# Tuning a minibinder against a bacterial STAS domain protein

The target is a bacterial STAS domain protein: MLSPKVELRTEQGILYAEFWDCLRLDPAPVKDLLSKYKTAAAEGSRPDLIIDFSGVTFAGSAALSGFVNLQRTCRQNGGRILLCNLEPTVSEAFRLSRLDSMFSFVADPPAAFQALDA

The starting minibinder is: MSVKEKALEILIKHAKKAIKGEEGVDEEFFDELEKYFYENAKTEEDMKIMKEIGKAFAKISIAVEKIRRNQ

Computed backbone of the complex, before any changes:
Amino acid sequence: MLSPKVELRTEQGILYAEFWDCLRLDPAPVKDLLSKYKTAAAEGSRPDLIIDFSGVTFAGSAALSGFVNLQRTCRQNGGRILLCNLEPTVSEAFRLSRLDSMFSFVADPPAAFQALDA
Amino acid sequence: MSVKEKALEILIKHAKKAIKGEEGVDEEFFDELEKYFYENAKTEEDMKIMKEIGKAFAKISIAVEKIRRNQ
């Protein structure tokens, strides 16, 4: 393993996640994101989460199901999840799996930050 | 053979399998594409080509899924 597949950082006061080298999004980076999110929230971070899908071209059902756990955990902490920079095929995968109503989709990071700090 | 030519060969091979309804084709496609990319990509243009090929396969996969759901 040369580097983490997901990075979680604070950007403009909000937790911001980015996937690295995930042409195909596997379940493991999503599980890692959940773990990192739980740690950040436990340390007092604002519970909202922006997830940047740049570079992801495919997400299988196993990876998508991992976002259900992430959404549930975020909701329990009183936060919102916004997904941005999705390729149309990835957003369609969410719709085909009937997961699209569980999440908020915005075009890009500026739109995500605006929606959370308007 | 160029990175572009090989990536297209990988795409065509797996697209044919997906159209025939073979199982596990998405995993095979990305395993082969990513392995080739890891071993042979040298430039930012190569990375862009890999992404475009990944997107093309994803479109095919979605189309196949939609056709099956409409039956």
């Amino acid at each position: 393993m040369l580097s983490p597949k997901v990075e979680l950082r604070t950007e403009q006061g909000i937790l911001y996640a980015e996937f690295w080298d995930c042409l195909r999004l596997d379940p493991a980076p999503v599980k890692d994101l959940l773990s990192k999110y739980k740690t950040a929230a436990a340390e007092g971070s604002r519970p909202d989460l922006i997830i940047d899908f740049s570079g992801v071209t495919f997400a299988g059902s196993a990876a998508l199901s991992g976002f259900v756990n992430l959404q549930r955990t975020c909701r329990q902490n009183g936060g919102r999840i916004l997904l941005c920079n999705l390729e149309p095929t990835v957003s369609e995968a969410f719709r085909l799996s009937r997961l699209d109503s569980m999440f908020s989709f915005v075009a890009d990071p500026p739109a995500a930050f605006q929606a959370l700090d308007a | 053979m160029s990175v572009k030519e090989k990536a297209l060969e990988i795409l065509i091979k797996h697209a044919k399998k997906a159209i025939k309804g073979e199982e596990g084709v998405d995993e095979e496609f990305f395993d082969e594409l990513e392995k080739y990319f890891y071993e042979n990509a040298k430039t930012e243009e190569d990375m862009k080509i890999m992404k475009e090929i990944g997107k093309a396969f994803a479109k095919i996969s979605i189309a196949v899924e939609k056709i099956r759901r409409n039956q």

All structures and binding changes here are computer predictions, not lab measurements.

## Step 1: A58D

With A58D, the binder is predicted to hold the target less firmly. Ala58, in the binder's third helix, rests against target Thr89, while the aspartate version has no reliable placement. A larger, charged group probably fits poorly there. The starting design remains the parent sequence.

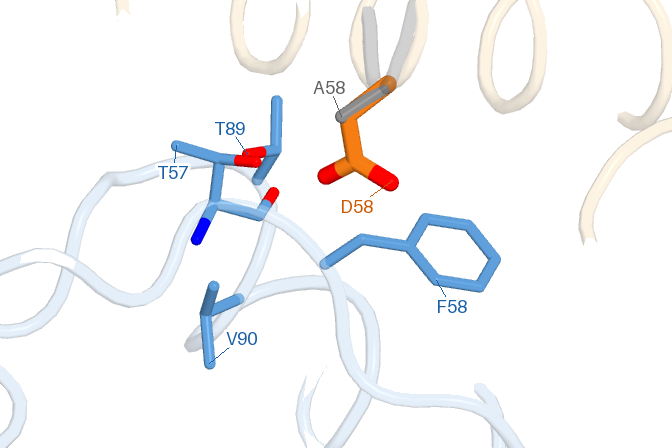
A58D overlaid on the parent's pose, with the old side chain gray, the new one orange, and target Thr57, Phe58, Thr89 and Val90 blue. In every panel, a dashed line is a polar contact in that particular model; only those that persist from model to model count as bonds in the text.

## Step 2: F30M

Basically, F30M pushes predicted binding downward. Phe30, in the binder's second helix, lies against target Leu23, Arg24 and Phe58. Methionine leaves the docking uncertain, perhaps because a flexible chain cannot reproduce phenylalanine's fit. The swap is dropped.

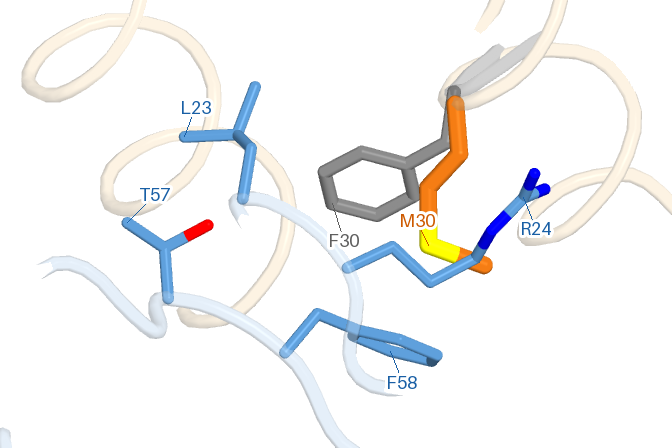
F30M overlaid on the parent's pose, beside target Leu23, Arg24, Thr57 and Phe58.

## Step 3: G54L

Variant G54L has lower predicted affinity than the parent sequence. Binder Gly54, in helix 3, only grazes target Thr57, and leucine yields no dependable complex. There may be too little room for a bulky side chain, and glycine stays.

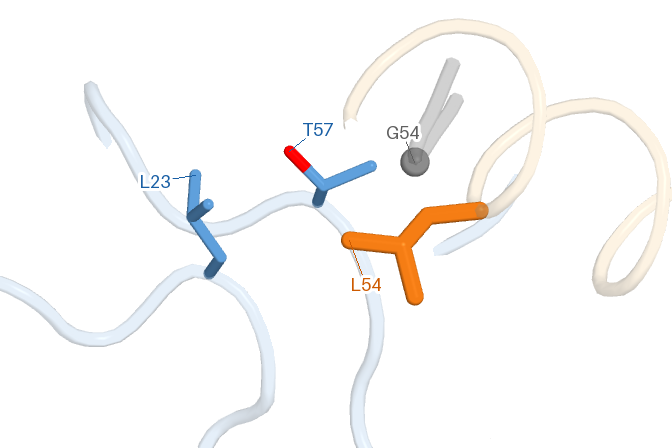
G54L with target Leu23 and Thr57.

## Step 4: F30I

With F30I, the modelled grip on the target weakens. The binder's ring contacts with target Leu23, Arg24 and Phe58 give way to an unsettled arrangement. Isoleucine is hydrophobic but short and branched near the backbone, so it probably cannot span that patch. It is discarded.

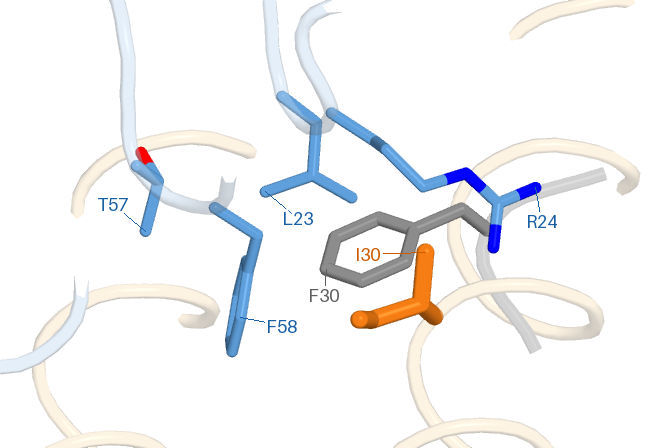
F30I with target Leu23, Arg24, Thr57 and Phe58.

## Step 5: F30L

F30L pushes computed binding downward and is set aside. Leucine suits a helix better than isoleucine does, yet it finds no convincing fit on the same three target residues. That suggests shape matters beyond greasiness or helix preference.

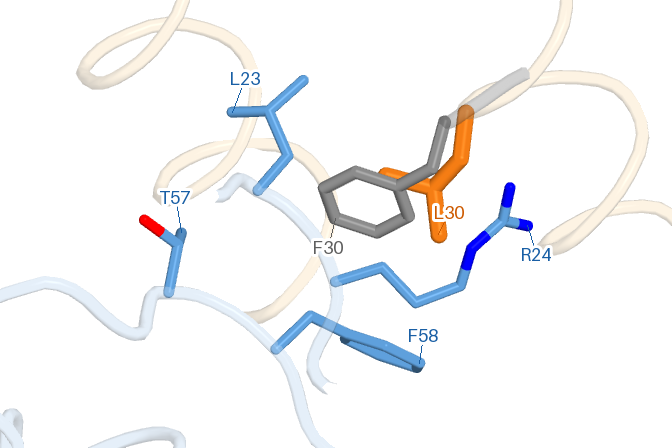
F30L with target Leu23, Arg24, Thr57 and Phe58.

## Step 6: A58T

For A58T, expected affinity is lower than the parent's. Binder Ala58 touches target Thr89, but the threonine variant cannot be placed with confidence. Since threonine is neutral, crowding is a likelier common cause with A58D than charge. Alanine stays.

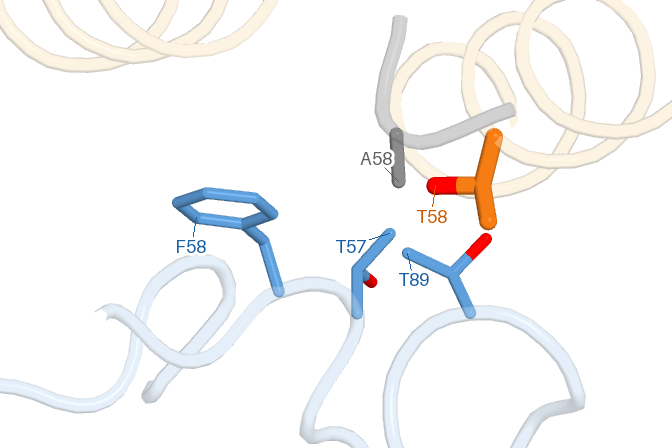
A58T with target Thr57, Phe58 and Thr89.

## Step 7: D26F

With D26F, the binder is expected to hold on less tightly. Its Asp26, in helix 2, leans on target Phe58. Two rings could stack in principle, but no clear binding mode emerges, possibly because this spot prefers something smaller or polar. The parent is unchanged.

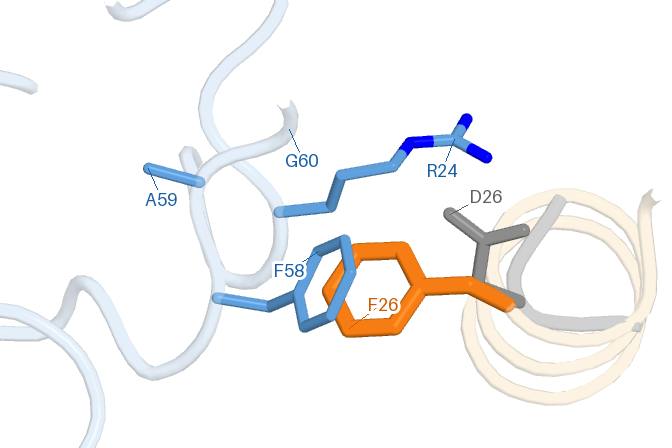
D26F overlaid on the parent's pose, beside target Arg24, Phe58, Ala59 and Gly60.

## Step 8: F30Y

F30Y sends predicted binding downward. Tyrosine retains the ring that meets target Leu23, Arg24 and Phe58, yet the complex becomes uncertain. Its extra hydroxyl may crowd the patch or be buried without a partner. The binder keeps Phe30.

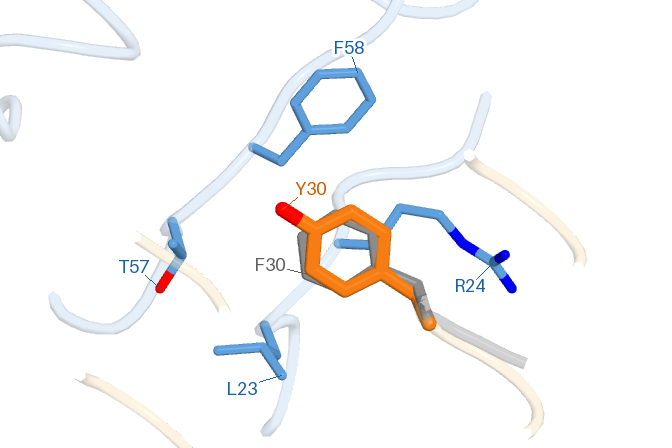
F30Y with target Leu23, Arg24, Thr57 and Phe58.

## Step 9: I62R

Variant I62R falls below the parent sequence in modelled affinity and is dropped. Binder Ile62, in helix 3, sits against target Glu92 and Leu96. Arginine could conceivably pair with that glutamate, but gives no trustworthy structure. Compact hydrophobic contact seems more useful here.

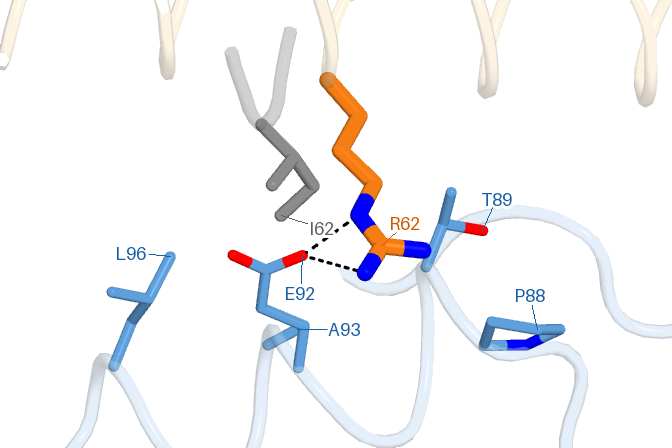
I62R with target Pro88, Thr89, Glu92, Ala93 and Leu96.

## Step 10: K51Y

With K51Y, the binder is predicted to hold the target far more firmly. Its Lys51, in helix 3, forms a salt bridge with target Glu87. Tyrosine instead hydrogen-bonds to that glutamate and lies across target Gly55, Thr57 and Glu87. Elsewhere, binder Glu34 gains a salt bridge to target Arg24.

The likely advantage is that the ring covers more of the target's loop surface while preserving a polar link. This variant becomes the parent sequence.

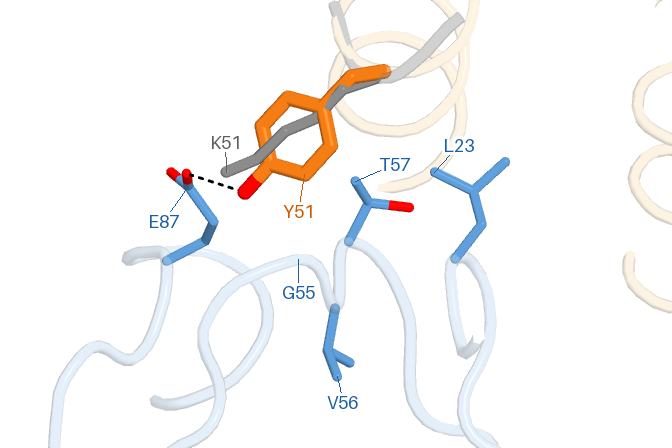
K51Y with target Leu23, Gly55, Val56, Thr57 and Glu87.

## Step 11: Y51N/A58T/S61I

Basically, Y51N/A58T/S61I pushes predicted binding sharply downward. In the parent's third helix, Tyr51 covers the target loops, Ala58 meets target Phe58 and Thr89, and Ser61 skims target Phe58. The variant has no reliable placement and is discarded. Losing the ring and repeating A58T are both plausible causes, but their shares cannot be separated.

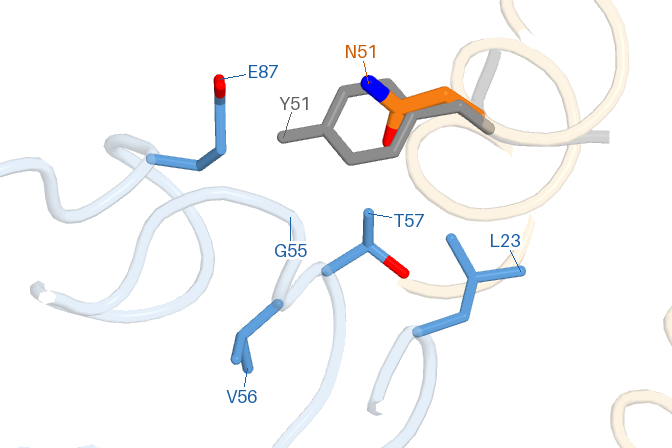
Y51N with target Leu23, Gly55, Val56, Thr57 and Glu87.

## Step 12: D26N/E34S/R69K

Variant D26N/E34S/R69K has much lower computed affinity than the parent sequence. Beforehand, binder Asp26 touches target Phe58, and binder Glu34 meets target Leu2 and pairs with target Arg24. Binder Arg69, in helix 3, rests on target Leu96 and hydrogen-bonds to its backbone.

Afterward, the docking is unresolved. Removing two negative charges and arginine's reach may disturb several contacts, though no single swap can be blamed. None is kept.

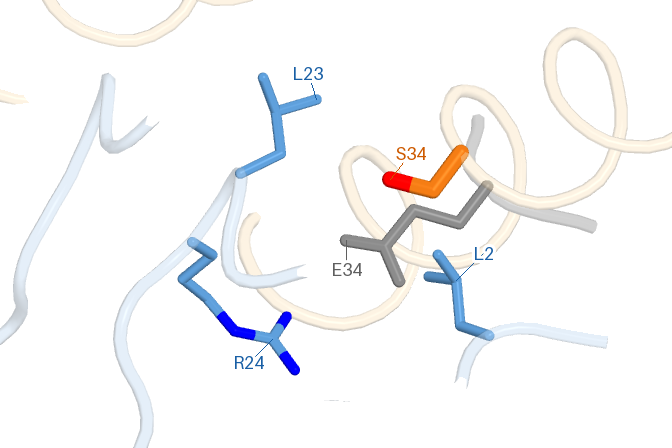
E34S with target Leu2, Leu23 and Arg24.

## Step 13: F57W

With F57W, the modelled hold becomes firmer. At binder position 57, in helix 3, both rings only brush target Phe58, so the contacts don't explain the gain. The swap joins K51Y in the parent sequence.

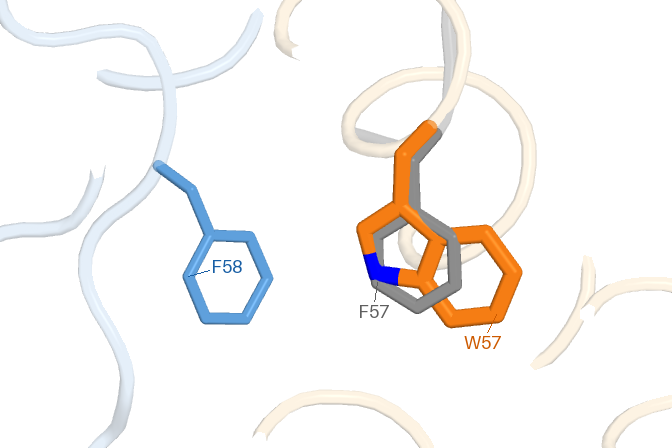
F57W with target Phe58.

## Step 14: E23P/E27N/M50R

E23P/E27N/M50R pushes expected binding upward. Binder position 23, in a loop, has no lasting target contact either way. In helix 2, binder Asn27 keeps the glutamate's backbone hydrogen bond to target Arg24 and adds another hydrogen bond to it. In helix 3, binder Arg50 preserves methionine's contact with target Leu23 and adds a salt bridge to target Asp21.

Meanwhile, binder Glu34 trades target Leu2 for Leu23, loses its bridge to target Arg24, and sits near the similarly charged target Asp21. The new polar links plausibly outweigh those costs, but credit belongs to the set. All three swaps carry forward.

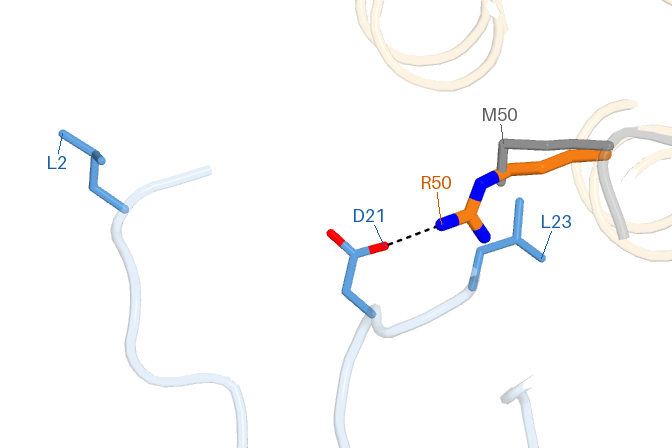
M50R with target Leu2, Asp21 and Leu23.

## Step 15: N27V

For N27V, predicted affinity is lower than the parent's. Valine keeps the backbone hydrogen bond to target Arg24, but its nonpolar side chain cannot supply the second one. Binder Lys59 also loses contact with target Thr89. This suggests the extra bond is useful, and asparagine stays.

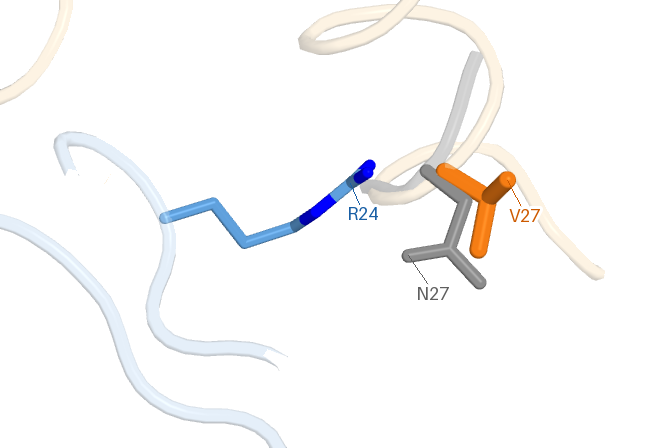
N27V with target Arg24.

## Step 16: Y51K

With Y51K, the binder's computed grip loosens. Its Tyr51 contacts target Leu23, Gly55, Thr57 and Glu87, hydrogen-bonding to the last, whereas lysine hardly reaches target Leu23, Thr57 and Glu87. The reversal supports the idea that broad ring contact matters. Tyrosine is retained.

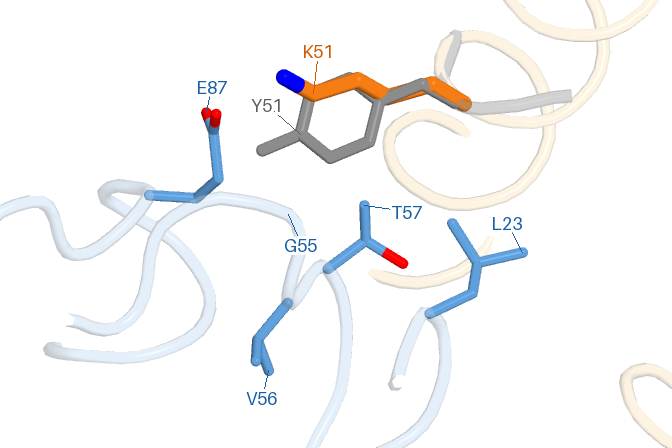
Y51K with target Leu23, Gly55, Val56, Thr57 and Glu87.

## Step 17: L33I

Basically, L33I leaves predicted binding about where it is. Both side chains, in the binder's second helix, make only glancing contact with target Leu23, so probably little is at stake. The parent keeps Leu33.

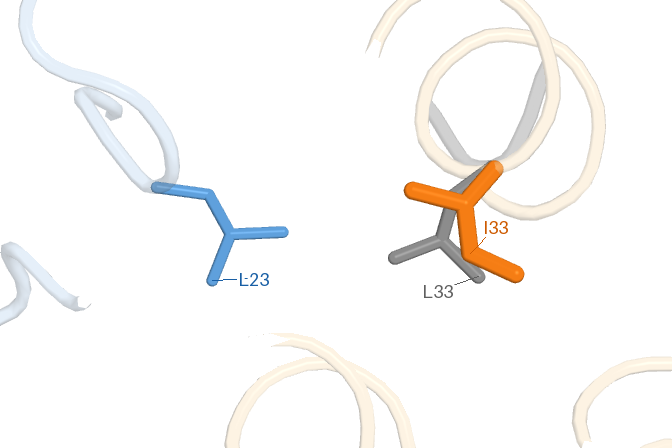
L33I with target Leu23.

## What this target wants from a binder

The best design carries E23P/E27N/M50R/K51Y/F57W, with a confidently modelled interface and far better predicted binding than the start.

Its sequence is: MSVKEKALEILIKHAKKAIKGEPGVDNEFFDELEKYFYENAKTEEDMKIRYEIGKAWAKISIAVEKIRRNQ

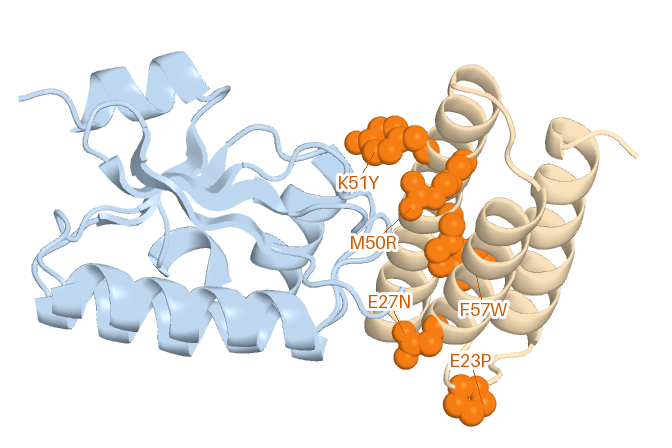
The final complex, with the target pale blue, the binder pale orange, and side chains that differ from the start as orange spheres.

On the binder's second helix, the predictions favor phenylalanine at position 30 against target Leu23, Arg24 and Phe58, and a hydrogen-bonding asparagine at 27 for target Arg24. On its third helix, they favor tyrosine at 51 across the target loops, small residues at 54 and 58, and hydrophobic isoleucine at 62 against target Leu96. Binder Trp57 helps for unclear reasons, while binder Arg50, paired with target Asp21, and binder Pro23 are supported only as part of a group.

The modelled interface also includes salt bridges from binder Asp31 and Lys66 to target Arg24 and Glu92, respectively, plus contacts from binder Lys55, Lys59 and Arg69. None of these is tested alone.

The predictions argue against replacing binder Phe30, even with tyrosine, or giving up the ring at 51. They also disfavor enlarging binder positions 54 and 58, and placing phenylalanine at 26, valine at 27 or arginine at 62.